A nanobody against a DUF4180 domain from Nannocystis

An arginine on one of the target's helices stands at the site studied here, offering a binder both a positive charge and a long hydrocarbon stem. The target is a DUF4180 domain-containing protein from Nannocystis, possibly just one domain of it, and the binder is a 126-residue nanobody. Every structure and every verdict on binding comes from computation, with nothing measured.

Target sequence: MTAPQLRQIGATQILVLPDTGPSIGTVDDAIQLIGDASGSGADTVVIPVARLHSDFLVLRTRMAGEFTQKFVIYQRRLVLLGDLSLALIDSDALRDYVREANRGDSVWFFADWPELERRLAGDPG

Starting nanobody: QVQLQESGGGLVQAGGSLRLSCAASGSISSLDDMGWYRQAPGKEREFVAGIILGSFTLYADSVKGRFTISRDNAKNTVYLQMNSLKPEDTAVYYCAVKGNYFGASYIGNEGSVDYWGQGTQVTVSS

In silico complex, binder last:
């Protein structure tokens, strides 16, 4: 729980960040995580939502957009894992962002690990 | 259009359990949220539980810790497991669905609900 861990679901190799640690949200953070994933052979990075900088989900700050763009450019999947229910009821922009992200293959938002497992089982490619 | 078929209601003793199901069919590719409302006699219909954007659960305070909402995406079905039932839970329970249209709303806002089930009676006797 105190260090990143590698986990595997089917053919997907996942770098899982711990629930505690410095806040995450900058482009430099994204580049570091993508490098860590590449060095570990992971194509997917899971970040607990509790690790996110407080401005990350405030979409007018562009923090989420700039952060997630790096994962798209470097062809790594990003999963933000945790309870977003309260943020989603408070922000139309966030609701729309999460809906569209989850329709694609690059950035996913899920409440818990079993939901991620179900999504990867339905998208074996 | 979306059709909703509810099941699982009935009569149960206080402290007991029931599991409600709601299966959605029809034009279901555009569903955002699914959940449950309830209406007791003489009261306004109230939100019980919902799954927002297919993943994030939300509960009314009165049912937290006793009710659990879940879903089976392969069957387009949402379930409400109701444990530790109290006479105050007696109501008609309605499945509710919000579609994927532009807007600020979520299933906990009753005005945002696009489709309703016919309702299923839950009666909790003391």
């Amino acid at each position: 729980m105190t260090a990143p861990q590698l986990r595997q679901i089917g053919a997907t190799q996942i770098l899982v960040l711990p629930d505690t640690g410095p806040s995450i949200g900058t482009v430099d953070d994204a580049i570091q995580l993508i490098g860590d994933a590449s060095g570990s052979g992971a194509d997917t990075v899971v970040i607990p939502v509790a690790r996110l900088h407080s401005d990350f989900l405030v979409l007018r700050t562009r923090m989420a957009g700039e952060f997630t763009q790096k994962f798209v450019i470097y062809q790594r999947r990003l999963v933000l894992l945790g309870d977003l229910s309260l943020a989603l009821i408070d922000s139309d922009a966030l609701r729309d962002y999460v809906r569209e992200a989850n329709r694609g293959d690059s950035v996913w938002f899920f409440a818990d690990w079993p939901e991620l497992e179900r999504r990867l089982a339905g998208d074996p490619g | 259009q979306v059709q909703l078929q509810e099941s699982g209601g009935g009569l149960v003793q206080a402290g007991g359990s029931l599991r409600l199901s709601c299966a959605a069919s029809g034009s279901i590719s555009s569903l955002d949220d699914m959940g449950w409302y309830r209406q007791a006699p003489g009261k306004e219909r109230e939100f019980v539980a919902g799954i927002i954007l297919g993943s994030f659960t939300l509960y009314a305070d009165s049912v937290k810790g006793r009710f659990t909402i879940s879903r089976d995406n392969a069957k387009n079905t949402v379930y409400l497991q109701m444990n530790s039932l109290k006479p105050e839970d007696t109501a008609v329970y309605y499945c509710a669905v919000k579609g994927n249209y532009f807007g600020a709303s979520y299933i906990g806002n009753e005005g945002s609900v696009d489709y309703w089930g016919q309702g299923t009676q839950v009666t909790v006797s003391s």

Numbering runs sequentially along each chain, following no antibody scheme. The arginine is target R95. At the start, binder D32 and D33 in CDR1 form salt bridges with it, CDR2 lies against neighboring nonpolar residues, and CDR3 reaches target I89 and D92. Each variant is built on the running best, initially this starting design, and all replacements are in the binder.

F56E with K98Y is predicted to be far worse. F56, in CDR2, originally rests against target D83, L84, S85, L88, F109, F110 and A111, while K98, in CDR3, sits near the like charges of target R95 and R99. The variant has no reliable pose. Putting a carboxylate on a largely nonpolar patch beside D83 plausibly outweighs any relief of repulsion.

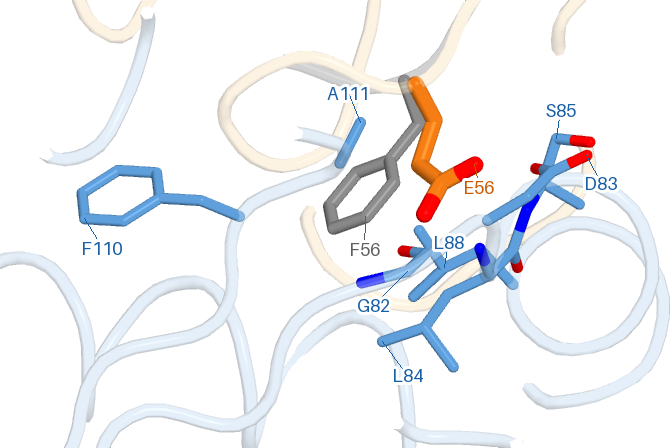
F56E laid onto the earlier pose near target D83, L84, L88 and F110, with the old side chain gray, the new one orange and target residues blue. Dashes in these pictures mark polar contacts in a single prediction; the text goes by what most predictions agree on, which may be fewer bonds.

The predicted affinity conferred by L53F and S55A trails that of the running best by a wide margin. In CDR2, L53 fits against target L88, R95 and V98, and S55 hydrogen-bonds to the backbone of target A111. The variant cannot be placed with confidence. Phenylalanine may be too bulky and alanine has no hydroxyl, so either could be responsible.

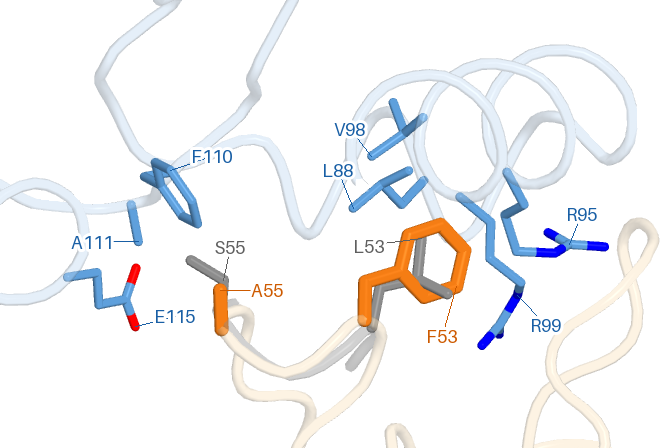
L53F and S55A with target L88, R95, V98 and A111.

Modeling suggests that, with L53I and G54L, the binder loses affinity. I53 keeps the leucine's partners and adds target R99, while L54 gives up the glycine's faint contact with target E115. Binder F102 gains target D96, and binder D32 stops packing against R99. These shifts do not clearly explain the loss, though both replacements may constrain the CDR2 backbone.

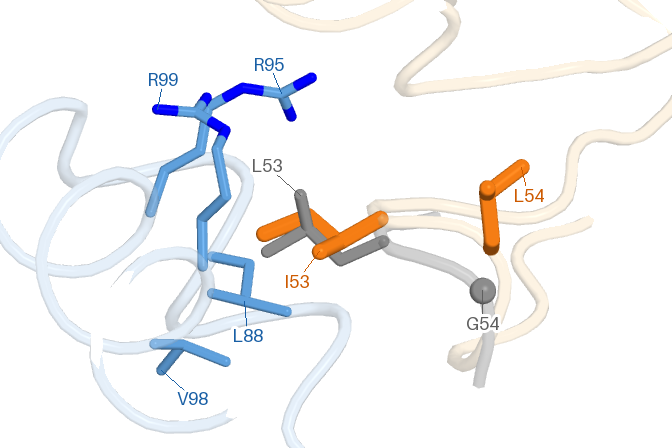
L53I and G54L with target L88, R95, V98 and R99.

Evaluated next, the binder carrying F56N and G103K is expected to bind far more weakly than the running best. G103, in CDR3, only grazes target D92, and whether lysine could pair with that acid is unknown because no dependable pose emerges. Asparagine is neutral, hinting that the trouble at position 56 is the missing ring as much as any charge.

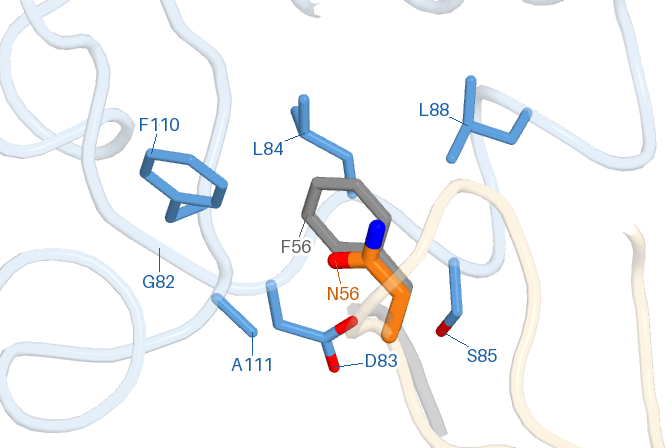
F56N laid onto the earlier pose beside target L84, S85, L88 and F110.

In the S55T and K98W variant, the modeled bond with the target is weaker than in the running best. T55 keeps the hydrogen bond to A111 and adds one to E115. W98 removes the like charge but finds no lasting partner. Binder D32 loses its salt bridges to R95 and R99, which may cost more than is gained as binder D33 and L53 reach R99 and binder L58 reaches I89.

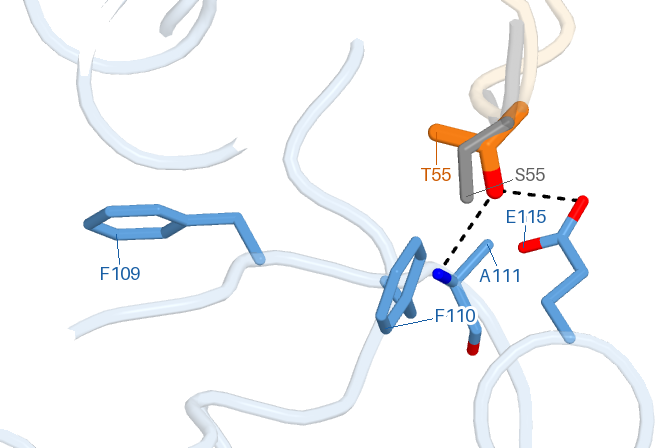
S55T with target F109, F110, A111 and E115.

For S55Q with F56Y, the predicted call is better, and this becomes the running best. The longer Q55 hydrogen-bonds to the backbone of both F109 and A111 and lies against F110, A111 and E115. Y56 keeps the phenylalanine's contacts except F109. Binder L53, L58 and F102 pick up R99, I89 and D96 respectively, while D32 and D33 lose their bridges to R95. An amide can satisfy exposed backbone groups on a strand, which probably helps, although neither replacement is tested alone.

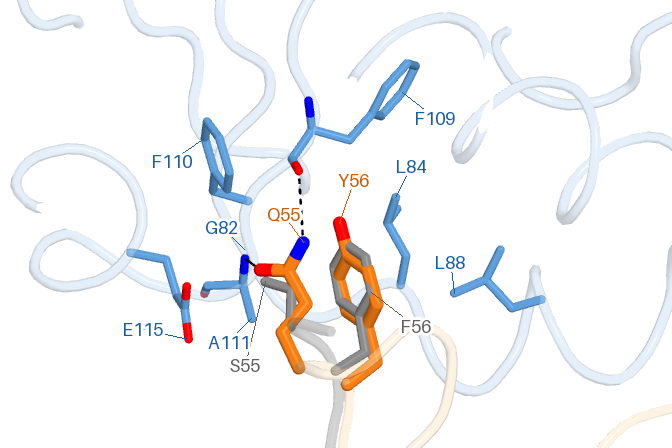
S55Q and F56Y with target L84, L88, F109, F110, A111 and E115.

The computed affinity conferred by F102M and Y106E falls far below that of the running best. In CDR3, F102 had leaned on target D96 and Y106 on I89 and R95, but neither new side chain holds a contact. The loop also loses hydrogen bonds to R99 and D96, and salt bridges gained elsewhere do not compensate. Glutamate is probably a poor cover for nonpolar I89, especially with acidic D92 nearby.

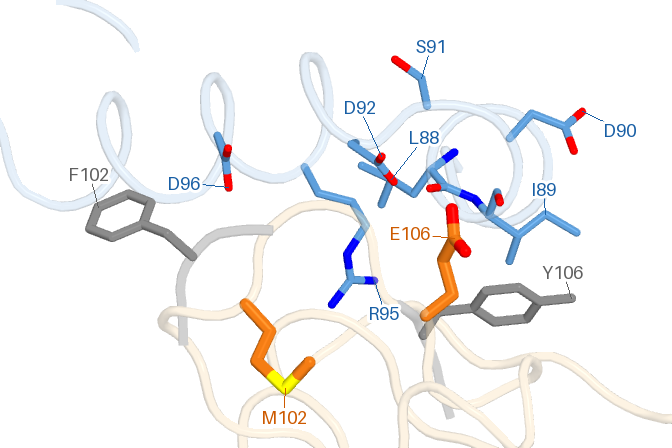
F102M and Y106E with target I89, D92, R95 and D96.

Modeling suggests that Y56S and F102V together cost the binder a great deal of affinity. The rings that covered the L84 and L88 patch and touched D96 are both gone, and no trustworthy pose remains. Serine retains a hydroxyl but little of tyrosine's surface, again pointing to a need for the ring at 56.

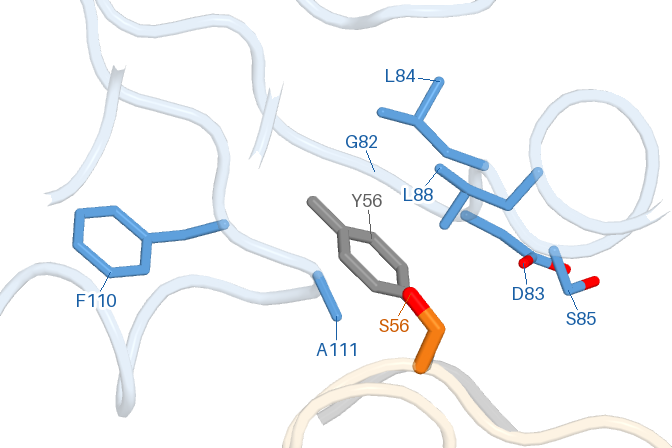
Y56S laid onto the earlier pose beside target L84, L88, F110 and A111.

With D32Q and Y56E, the binder is predicted to bind much more weakly than the running best. Glutamine cannot reproduce the salt bridge from D32 to R99, and glutamate puts a charge where the ring lay. The pose is again unresolved. Since every variant lacking an aromatic residue at 56 has fared this way, little can be inferred about D32.

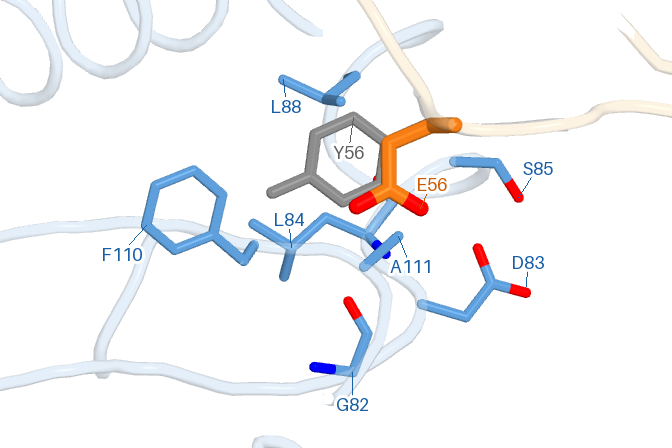
Y56E laid onto the earlier pose beside target D83, L84, L88 and F110.

In the A104G and S105G variant, the predicted bond with the target is stronger, making it the running best. Previously the A104 backbone hydrogen-bonded to R95, and S105 only brushed D92 and R95. Now G104 brushes D92, and the G105 backbone bonds to both. D32 and D33 regain their bridges to R95 and L53 settles against it, though L53 and N100 lose interactions with R99 and L58 leaves I89. Glycine's flexibility may let CDR3 bring its main chain closer to the helix.

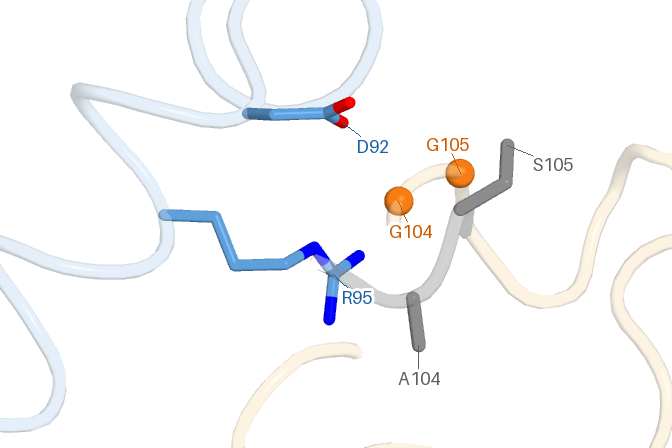
A104G and S105G with target D92 and R95.

N100K with G105Q is computed to be worse. N100, in CDR3, had been at the fringe of target R99 and R103. The lysine lies against R99 but brings a positive charge close to R103. Q105 keeps the backbone bond to R95 and loses the one to D92. Repulsion and a less pliable loop may both contribute.

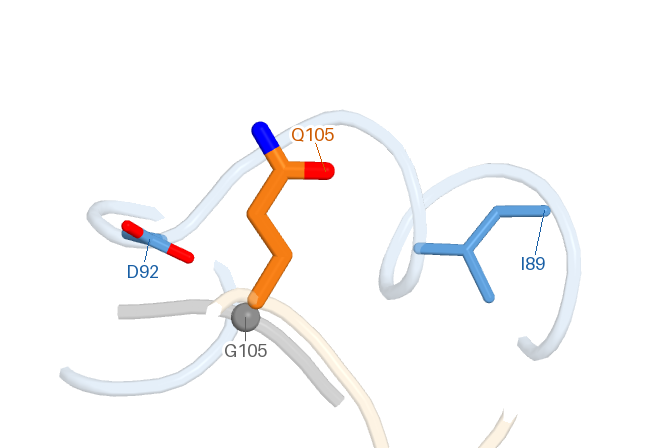
G105Q with target I89 and D92.

The expected affinity conferred by L53S and G105A is far below that of the running best. S53 abandons L88, R95 and V98 and only skims R99, while binder I52 also leaves L88. A105 loses the glycine's backbone bonds, and K98 comes near the like charge of R99. New contacts from F102 and Y106 do not make up the difference. Serine seems too small and polar for the leucine's place, and even a methyl group may hinder the loop at 105.

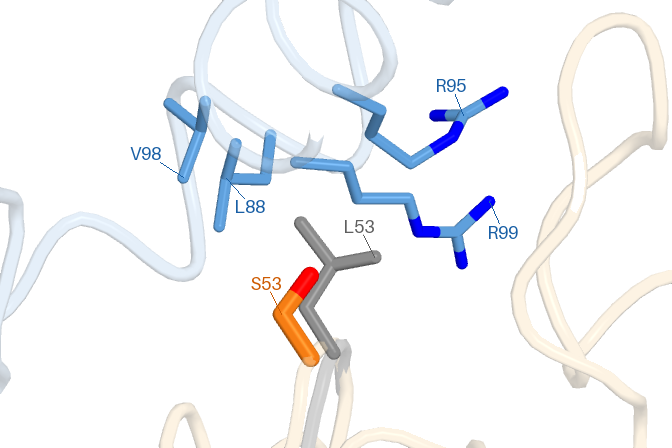
L53S with target L88, R95, V98 and R99.

Modeling indicates a large loss of affinity with D32F and Y106I. F32 forfeits the salt bridges to R95 and R99, I106 fails to stay on I89, and neither finds another partner. L58 reaches I89, but G105 loses its bond to R95. The missing charge is a likely cause, and hydrophobicity alone does not appear to secure the contact at 106.

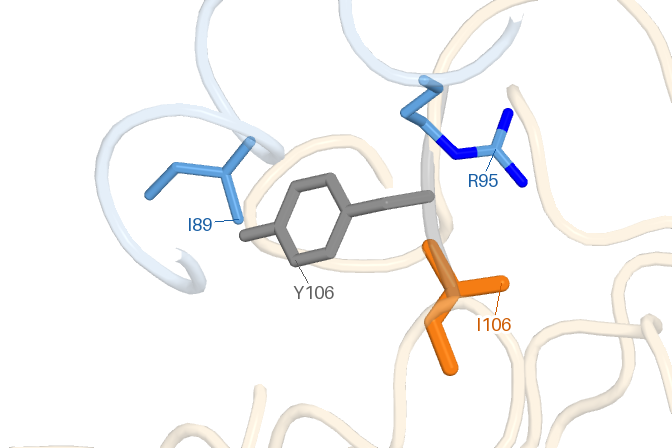
Y106I with target I89 and R95.

Evaluated with G99L and Y106H, the binder is predicted to bind more strongly, and it becomes the running best. Binder position 99, in CDR3, has no stable target contact before or after, and H106 rests on I89 as tyrosine did. The contacts therefore leave the gain unexplained, though histidine does preserve the flat ring that glutamate and isoleucine lack.

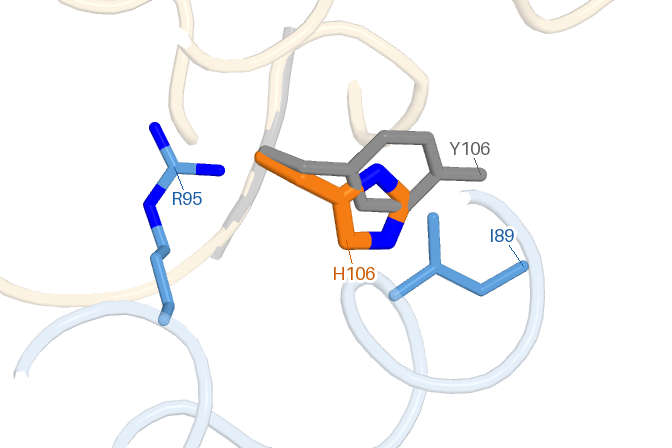
Y106H with target I89 and R95.

In the G54Y and G104F variant, the modeled bond with the target is far weaker than in the running best. Y54 adds only glancing contacts with target N102 and F110 to the glycine's faint one with E115, and F104 merely grazes D92, as before. D32 loses its salt bridges and I52 leaves L88, suggesting that the added bulk disturbs the surrounding fit.

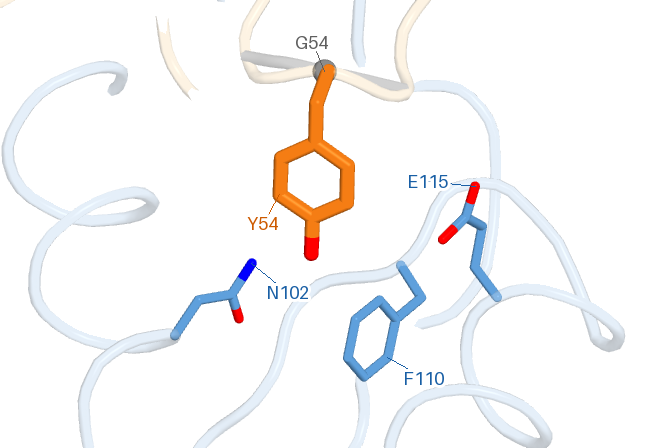
G54Y with target N102, F110 and E115.

The best design overall carries S55Q, F56Y, G99L, A104G, S105G and Y106H. It is predicted to bind far better than the start, with a confidently modeled interface.

Final nanobody: QVQLQESGGGLVQAGGSLRLSCAASGSISSLDDMGWYRQAPGKEREFVAGIILGQYTLYADSVKGRFTISRDNAKNTVYLQMNSLKPEDTAVYYCAVKLNYFGGGHIGNEGSVDYWGQGTQVTVSS

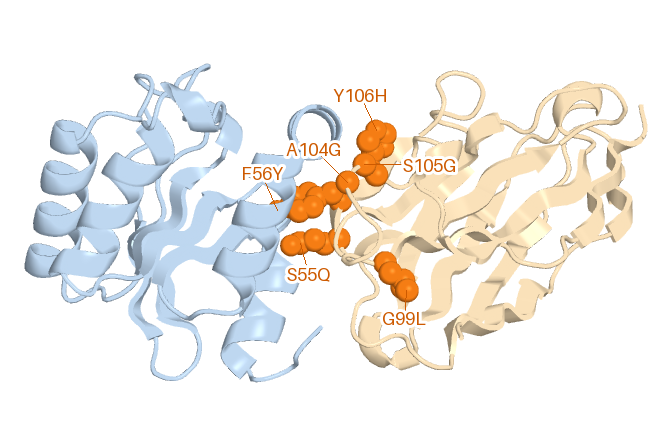
The final complex, with the target pale blue, the binder pale orange and side chains that differ from the start as orange spheres.

Because the replacements come in pairs, the preferences at single positions are inferences. The predictions favor a CDR2 with an aromatic ring at binder 56 over target L84, L88 and F110, glutamine at 55 to bond with the F109 and A111 backbone, and leucine at 53 against L88, R95 and V98. Around these, binder I52 covers L88, the T57 backbone bonds to S85, and L58 meets I89. The target's R95 and R99 are best answered by aspartates at binder 32 and 33. In CDR3, the predictions favor glycines at 104 and 105, with the latter's backbone bonding to D92 and R95, and a ring such as histidine at 106 on I89, in the company of leucine at 99. They disfavor small or acidic polar residues at 56, departures from leucine at 53, bulk at 54 and 104, a side chain at 105, loss of the charge at 32 or the ring at 106, and added positive charge facing the target's arginines.